Target, a carrier domain-containing protein from Myxococcota: MDRTKLLVFFHAEASEIAERDLGHATEDTLIADLGLDSLSVLELVGSLERELALELPTEALDGVETIGQLFDVIEARAPHARAS

Starting nanobody, numbered sequentially along the chain: QVQLVESGGGSVQAGGSLRLSCAASGSVSRFRQMGWFRQAPGKEREGVAALSVMLELTYYADSVKGRFTVSLDNAKNTVYLQMNSLKPEDTALYYCAAARESSREPLDPANYGYWGQGTQVTVSA

Backbone model:
């Protein structure tokens, strides 16, 4: 998994869903600081699930606060990311 | 209008290789997923390999893992399927497909709205 491409994808999708440029984001950015409402967050998670062909159930996201922590969960669950 | 055109099919002996190409008439960036599907006579169409256009993540049917490689050349608006170590059971009509939306099941043909006409691959024992 190329986390740089994943960050670019995440930022583009979040900006599209929010219908605004979200500015600078890094893996250290708090997801809550993106200013997305509840429906937008659900839509973003759904977009990630579809693009990555994996499930991100609520319990898997428990404790996730930053974009980087989200990517850690994604890498742990992604079948195609196991080869390193 | 988007058109997908496959090429590179043919006949080969078992153990051989073929490379399929799928040229899109427009930019592939309008699609979220592209893939290769195949159908042998009397069987249902099945997913072979797919990729996420934006992330270039790849997905393979278990029967082809380690033998087939899907790739994308954005500059040429072309997706490829490199098929190595071919077996007689790989004999089928191979289709290129594309979708505007990503799906959690990238090898399910029901998720694709754009299809090529297919190219025949025949593998002799």
């Amino acid at each position: 998994m190329d986390r740089t491409k994943l960050l670019v994808f995440f930022h583009a999708e979040a900006s599209e869903i929010a219908e605004r440029d979200l500015g600078h984001a890094t893996e250290d950015t708090l997801i809550a600081d993106l200013g997305l409402d509840s429906l937008s967050v659900l839509e973003l998670v759904g977009s990630l699930e579809r693009e990555l062909a994996l499930e991100l159930p609520t319990e898997a996201l428990d404790g996730v606060e930053t974009i980087g922590q989200l990517f850690d969960v994604i890498e742990a669950r992604a079948p195609h990311a196991r080869a390193s | 209008q988007v058109q997908l055109v496959e090429s590179g099919g043919g006949s080969v002996q078992a153990g051989g290789s073929l490379r399929l190409s799928c040229a899109a008439s427009g930019s592939v960036s309008r699609f979220r997923q592209m893939g290769w599907f195949r159908q042998a006579p009397g069987k249902e169409r099945e997913g072979v390999a797919a990729l996420s256009v934006m992330l270039e993540l790849t997905y393979y049917a278990d029967s082809v893992k380690g033998r087939f490689t899907v790739s994308l050349d954005n500059a040429k608006n072309t997706v490829y399927l490199q098929m190595n170590s071919l077996k007689p059971e790989d004999t089928a009509l191979y289709y290129c497909a594309a979708a505007r939306e990503s799906s959690r099941e990238p090898l399910d043909p029901a998720n694709y709205g754009y299809w090529g006409q297919g190219t025949q691959v025949t593998v002799s024992a």

All structures and shifts in binding described here are computed, and none has been checked by measurement.

## Candidate 1: L55Y/R104W

In the starting binder, L55 in CDR2 lies against target K5, L6, F9, E51 and L52. Binder R104 in CDR3 rests on target R50 and forms salt bridges with E49 and E55. When L55Y/R104W is introduced, predicted binding is greatly weakened.

No reliable bound structure emerges. The larger rings may crowd the interface, and tryptophan cannot pair with the glutamates, but neither change is tested alone.

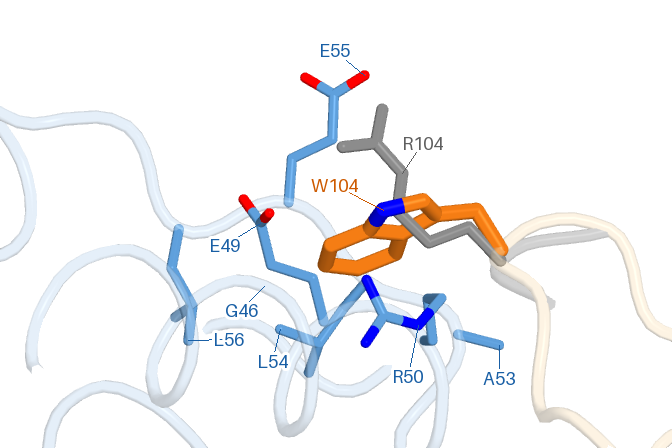
R104W overlaid on the parent's pose near target E49, R50 and E55, with the old side chain gray, the new one orange and target residues blue. The close-ups each come from a single predicted structure, whose polar contacts are dashed; the discussion ignores those that don't recur across predictions.

## Candidate 2: L55H/R104V

Histidine now replaces the binder leucine beside target L6 and F9, and valine replaces the arginine paired with target E49 and E55. The binder is predicted to be far looser than the parent sequence.

Its placement is again uncertain. Both candidates so far give up an aliphatic contact and a positive charge, and either loss could be responsible.

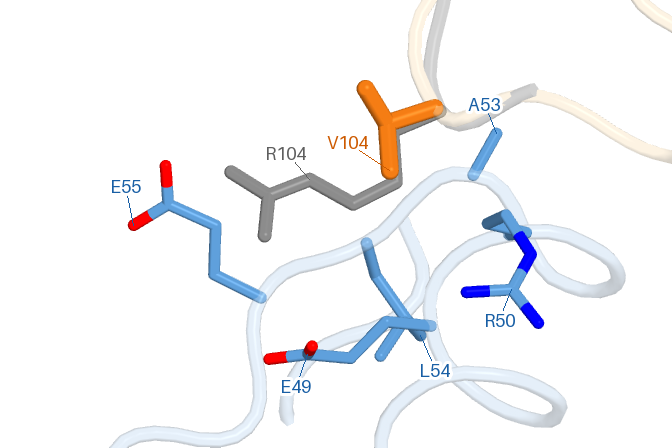
R104V overlaid on the parent's pose beside target E49, R50 and E55.

## Candidate 3: R32Q/S52T

Binder R32 in CDR1 forms salt bridges with target E13 and E51, while binder S52 in CDR2 hydrogen-bonds to that same E51. R32Q/S52T gives a loss in predicted affinity.

The complex cannot be modelled with confidence. Glutamine lacks arginine's charge, and threonine keeps the hydroxyl but adds a methyl group that may not fit.

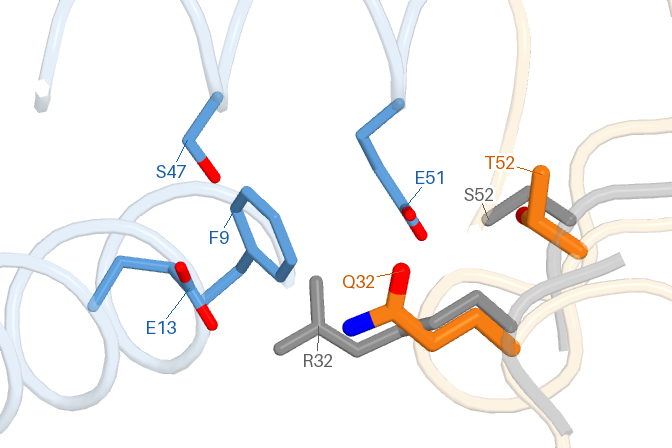
R32Q/S52T with target F9, E13, S47 and E51.

## Candidate 4: Y59W

Binder Y59 in CDR2 hydrogen-bonds to the backbone of target E51 and touches A53 and H80. With Y59W in the binder, predicted affinity rises, and this becomes the parent sequence.

W59 keeps only the contact with target A53. Elsewhere, binder L57 gains contact with target L52, and binder R32 loses its bridge to target E51. The broader ring may settle the loop more favorably, though the contacts do not clearly explain the gain.

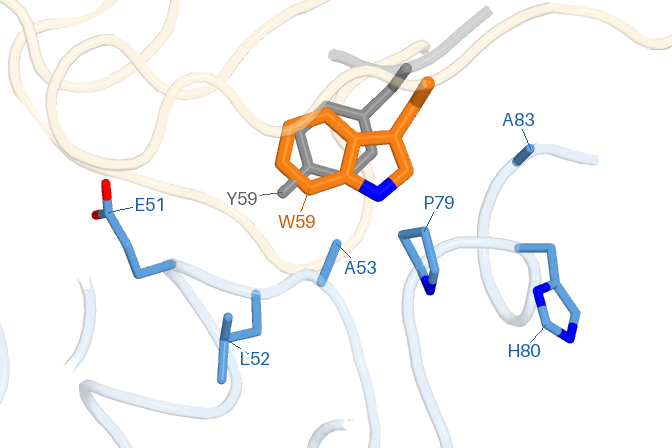
Y59W with target E51, L52, A53 and H80.

## Candidate 5: R32N/Q33Y

Binder R32 now pairs only with target E13, and its neighbor Q33 just grazes target R50. After R32N/Q33Y, the binder is expected to bind much more loosely.

There is no dependable structure to inspect. Asparagine is short and neutral, so losing the salt bridge is a plausible cause, although tyrosine's bulk could also contribute.

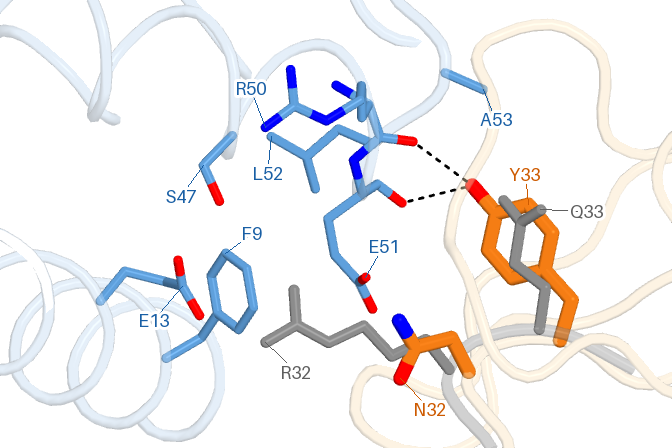
R32N/Q33Y with target E13, R50 and E51.

## Candidate 6: Q33R/R104K

Binder Q33 makes only glancing contact with target R50. Binder R104 lies along target E49, R50 and E55, bridging only to E55 in this parent. The calculations indicate that Q33R/R104K favors complex formation, and both changes are carried forward.

R33 hydrogen-bonds to the backbone of target R50 and E51, and K104 bridges to both target E49 and E55. Binder L55 loses its contact with target L52. Arginine's reach and lysine's fit between two carboxylates may both help, but their shares cannot be separated.

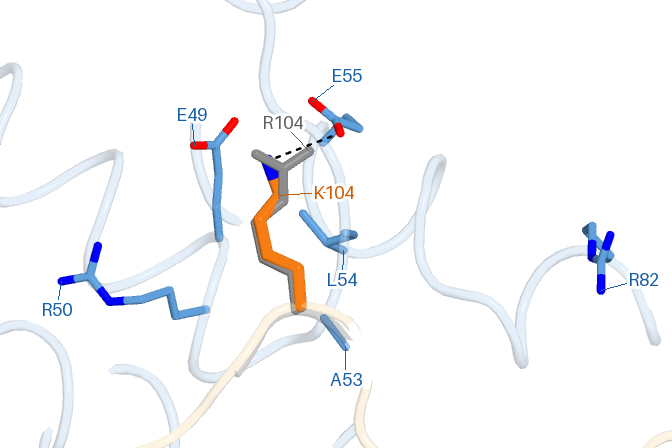
R104K with target E49, R50 and E55.

## Candidate 7: S52V/S103R

Binder S52 hydrogen-bonds to target E51, while binder S103 in CDR3 only brushes target R50 and A53. When S52V/S103R enters the parent sequence, modelled binding is sharply weakened.

No convincing binding arrangement is found. Valine cannot make serine's hydrogen bond, and an arginine near target R50 might add charge repulsion.

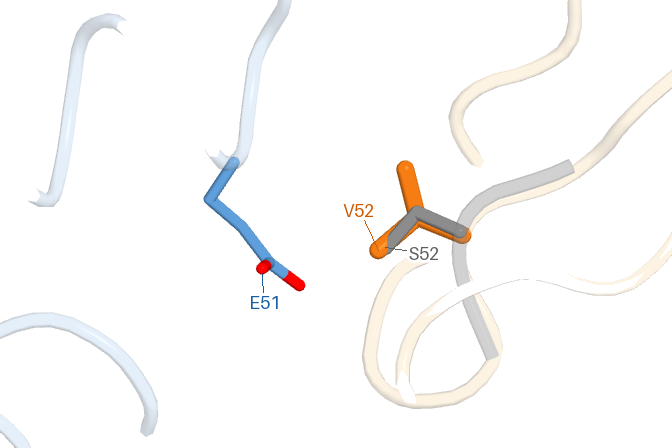
S52V beside target E51.

## Candidate 8: S52R

This change alone swaps the binder serine bonded to target E51 for a long, positive side chain. The candidate is predicted to bind far more loosely than the parent sequence.

Its position on the target is unresolved. Arginine could in principle pair with glutamate, so the result suggests that size and geometry matter more here than complementary charge.

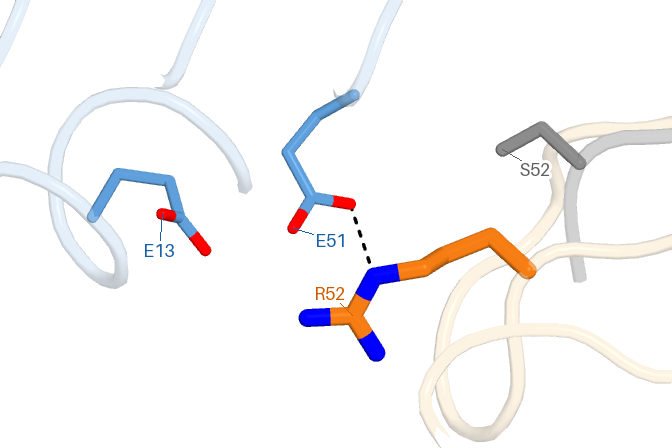
S52R with target E13 and E51.

## Candidate 9: M54L

Binder M54 in CDR2 rests against target F9. M54L leaves predicted affinity about level and is not kept.

Leucine makes the same contact, and binder K104 adds packing against target E55. The two hydrophobic side chains appear interchangeable beside the aromatic ring.

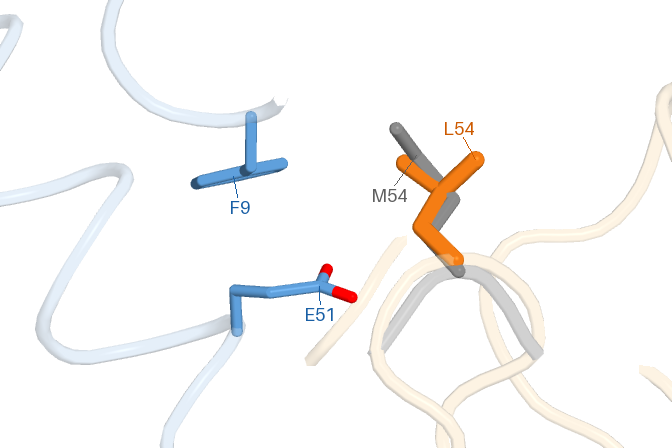
M54L with target F9 and E51.

## Candidate 10: R33N/S102P

Binder R33 bonds to the backbone of target R50 and E51. Binder S102 in CDR3 sits against the same pair and hydrogen-bonds to E51. With R33N/S102P in place, computed affinity falls.

N33 has no lasting contact with the target, and P102 keeps the packing without the hydrogen bond. Binder R32 regains its bridge to target E51, which apparently does not make up for the lost bonds.

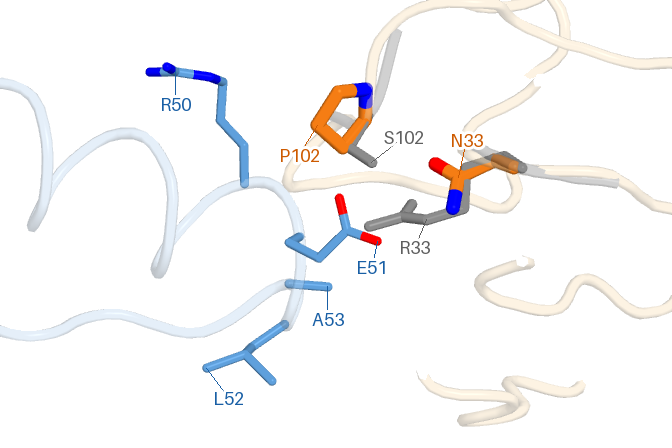
R33N/S102P with target R50, E51, L52 and A53.

## Candidate 11: E56I/K104R

Binder E56 in CDR2 forms a salt bridge with target K5, and binder K104 pairs with target E49 and E55. After E56I/K104R, looser binding is predicted.

I56 hardly reaches target K5, and R104 keeps only the bridge to target E49. Each change removes a charge pair, so either may account for the decline.

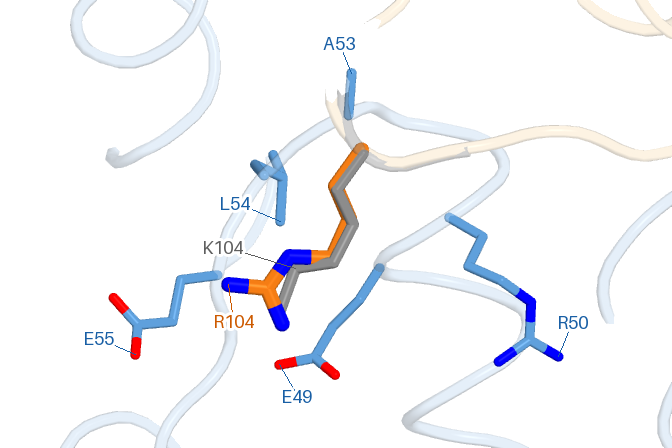
K104R with target E49, R50 and E55.

## Candidate 12: S102N

Binder S102 nestles against target R50 and E51, with a hydrogen bond to the latter. The calculations indicate that S102N disfavors complex formation.

Asparagine retains these interactions, and binder K104 adds packing against target E55, so the contacts do not explain the loss. Serine may simply fit this part of the loop with less strain.

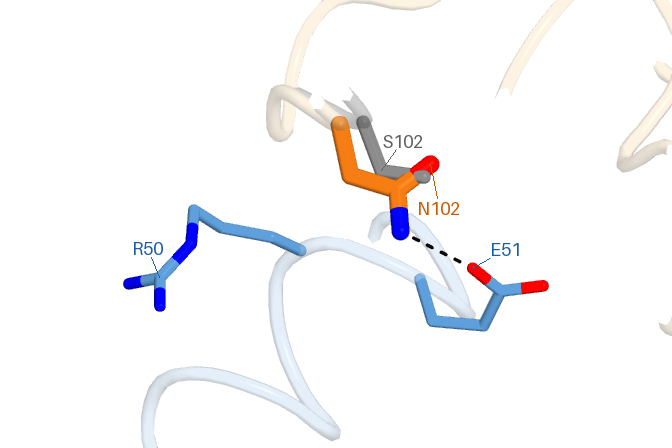
S102N with target R50 and E51.

## Candidate 13: S52G/S103I

Binder S52 offers its hydroxyl to target E51, and binder S103 skims target R50 and A53. Introducing S52G/S103I greatly weakens predicted binding.

G52 makes no stable contact and I103 remains marginal, although binder R33 gains a salt bridge to target E51. Together with the other changes at binder position 52, this suggests a need for both small size and a hydroxyl, though isoleucine may share the blame.

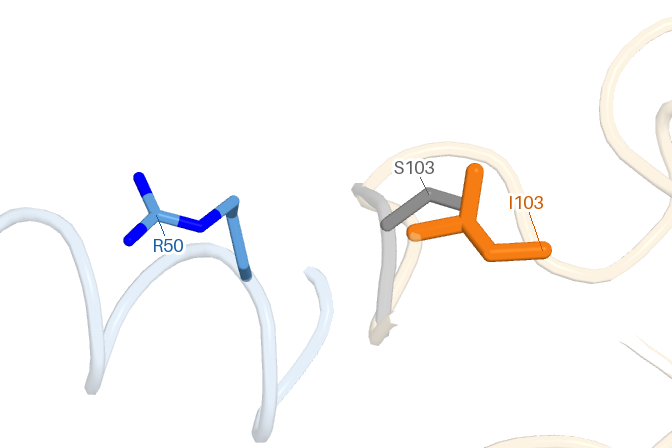
S103I beside target R50.

## Candidate 14: M54A/N111S

Binder M54 leans on target F9, while binder N111 in CDR3 has no persistent target contact. M54A/N111S is predicted to bind more tightly than the parent sequence and replaces it.

A54 only lightly touches target K5, F9 and E51, and S111 stays out of contact. The contacts offer no clear reason for the gain. Either change might ease the conformation of its loop, and a large side chain at binder position 54 seems unnecessary.

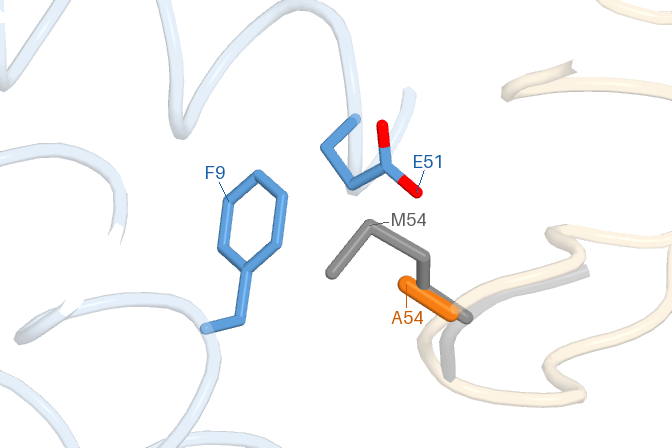
M54A with target F9 and E51.

## Candidate 15: R32S/S103Y

Binder R32 pairs with target E13, and binder S103 sits at the fringe of target R50 and A53. R32S/S103Y brings a large loss in predicted affinity.

S32 loses the salt bridge and merely grazes target E51, while Y103 scarcely meets target R50. Binder K104 also loses its bridge to target E55. Losing charge pairs in two loops probably contributes to the drop.

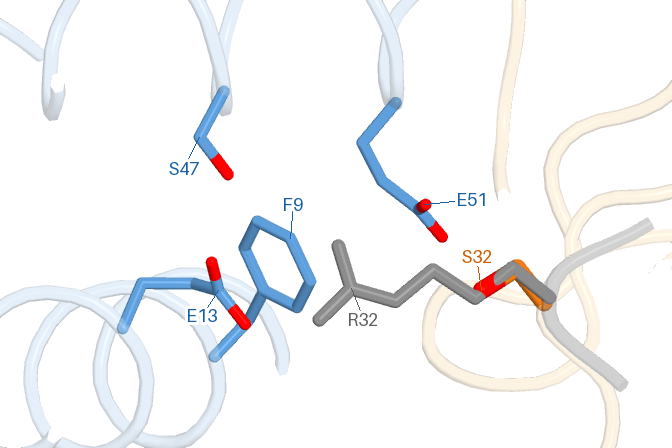
R32S with target F9, E13, S47 and E51.

## Candidate 16: W59Y/K104R

In the current parent, binder W59 covers target L52 and A53, and binder K104 lies along target R50 while bridging to E49 and E55. When W59Y/K104R restores the two starting residues, computed affinity falls steeply.

Y59 hydrogen-bonds to the backbone of target E51 and L52 but packs only against A53. R104 loses the bridge to target E49. The larger ring and the double salt bridge together appear to be worth more than tyrosine's hydrogen bonds.

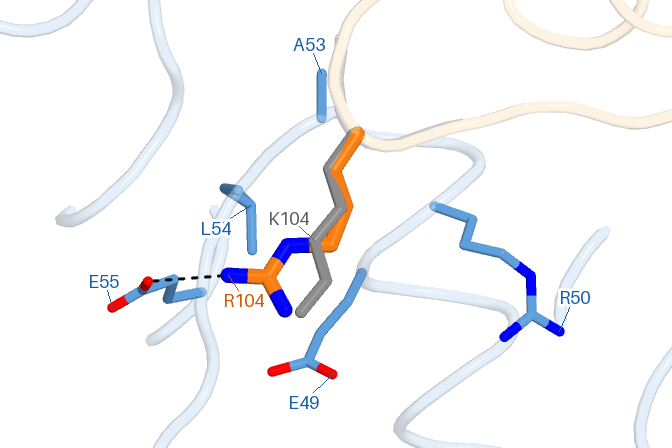
K104R with target E49, R50, A53 and E55.

## Candidate 17: R30S

Binder R30 in CDR1 makes no sustained contact with the target. After R30S, the binder is expected to bind much as before, and the parent sequence is retained.

Serine also stays clear of the target, while binder A54 gains contact with target F9. This positive charge probably matters little because it has no partner across the interface.

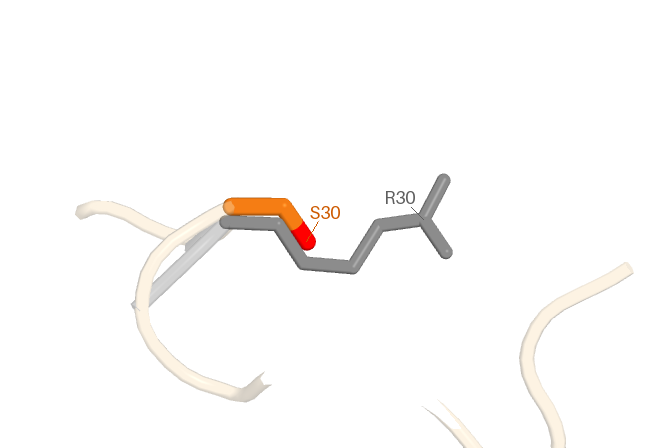
R30S, with no target residue near enough to be drawn.

## Candidate 18: R32S/L57I

Binder R32 holds the salt bridge to target E13, and binder L57 in CDR2 touches target M1. The calculations indicate that R32S/L57I disfavors complex formation.

S32 only brushes target E51, I57 shifts to target L52, and binder T58 gains a backbone-to-backbone hydrogen bond with target R82. The missing salt bridge is a likely cause, since every candidate lacking binder R32 fares worse, although each also carries a second change.

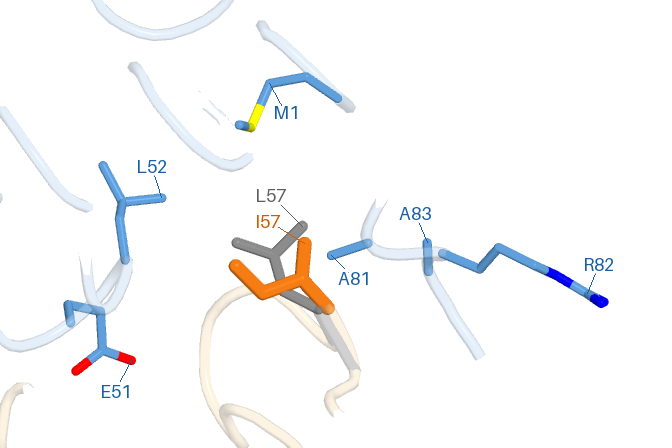
L57I with target M1, L52 and R82.

## Overall best design

The best design is candidate 14, which carries Q33R/M54A/W59/R104K/N111S relative to the start, with W59 arising from Y59W. It is predicted to bind far better than the starting nanobody, and its interface is modelled with confidence.

Final sequence: QVQLVESGGGSVQAGGSLRLSCAASGSVSRFRRMGWFRQAPGKEREGVAALSVALELTWYADSVKGRFTVSLDNAKNTVYLQMNSLKPEDTALYYCAAARESSKEPLDPASYGYWGQGTQVTVSA

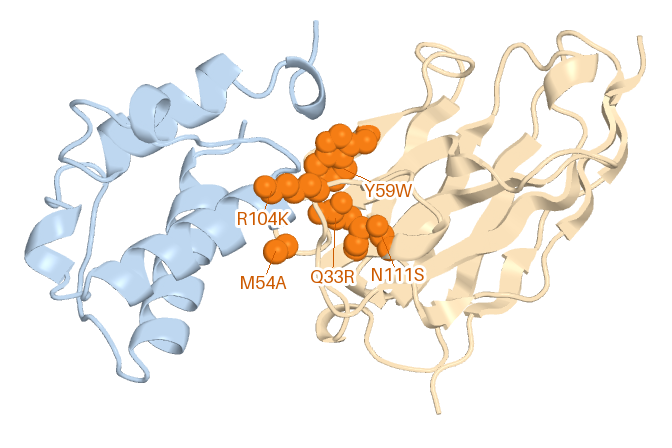
The whole final complex, with the target pale blue, the binder pale orange and side chains that differ from the start as orange spheres.

The predictions favor a binder that meets the target's glutamates with well-placed positive charges: R32 for target E13, and lysine rather than arginine at position 104 for target E49 and E55. Binder E56 supplies the opposite charge for target K5. Around target E51, they favor small hydroxyl side chains at binder positions 52 and 102, with binder R33 reaching the backbone of target R50 and E51.

The favored nonpolar contacts are binder L55 against target L6 and F9, binder L57 against target M1, and binder W59 over target L52 and A53, where binder P106 also meets A53. Of the gains, only that of tryptophan at position 59 is isolated by a single change. Binder positions 30, 54 and 111 tolerate the substitutions tried.

The predictions argue against enlarging binder S52 or S102. On the less direct evidence of paired changes, they also argue against removing those hydroxyls, neutralizing the binder's interface charges or placing an aromatic ring at position 55.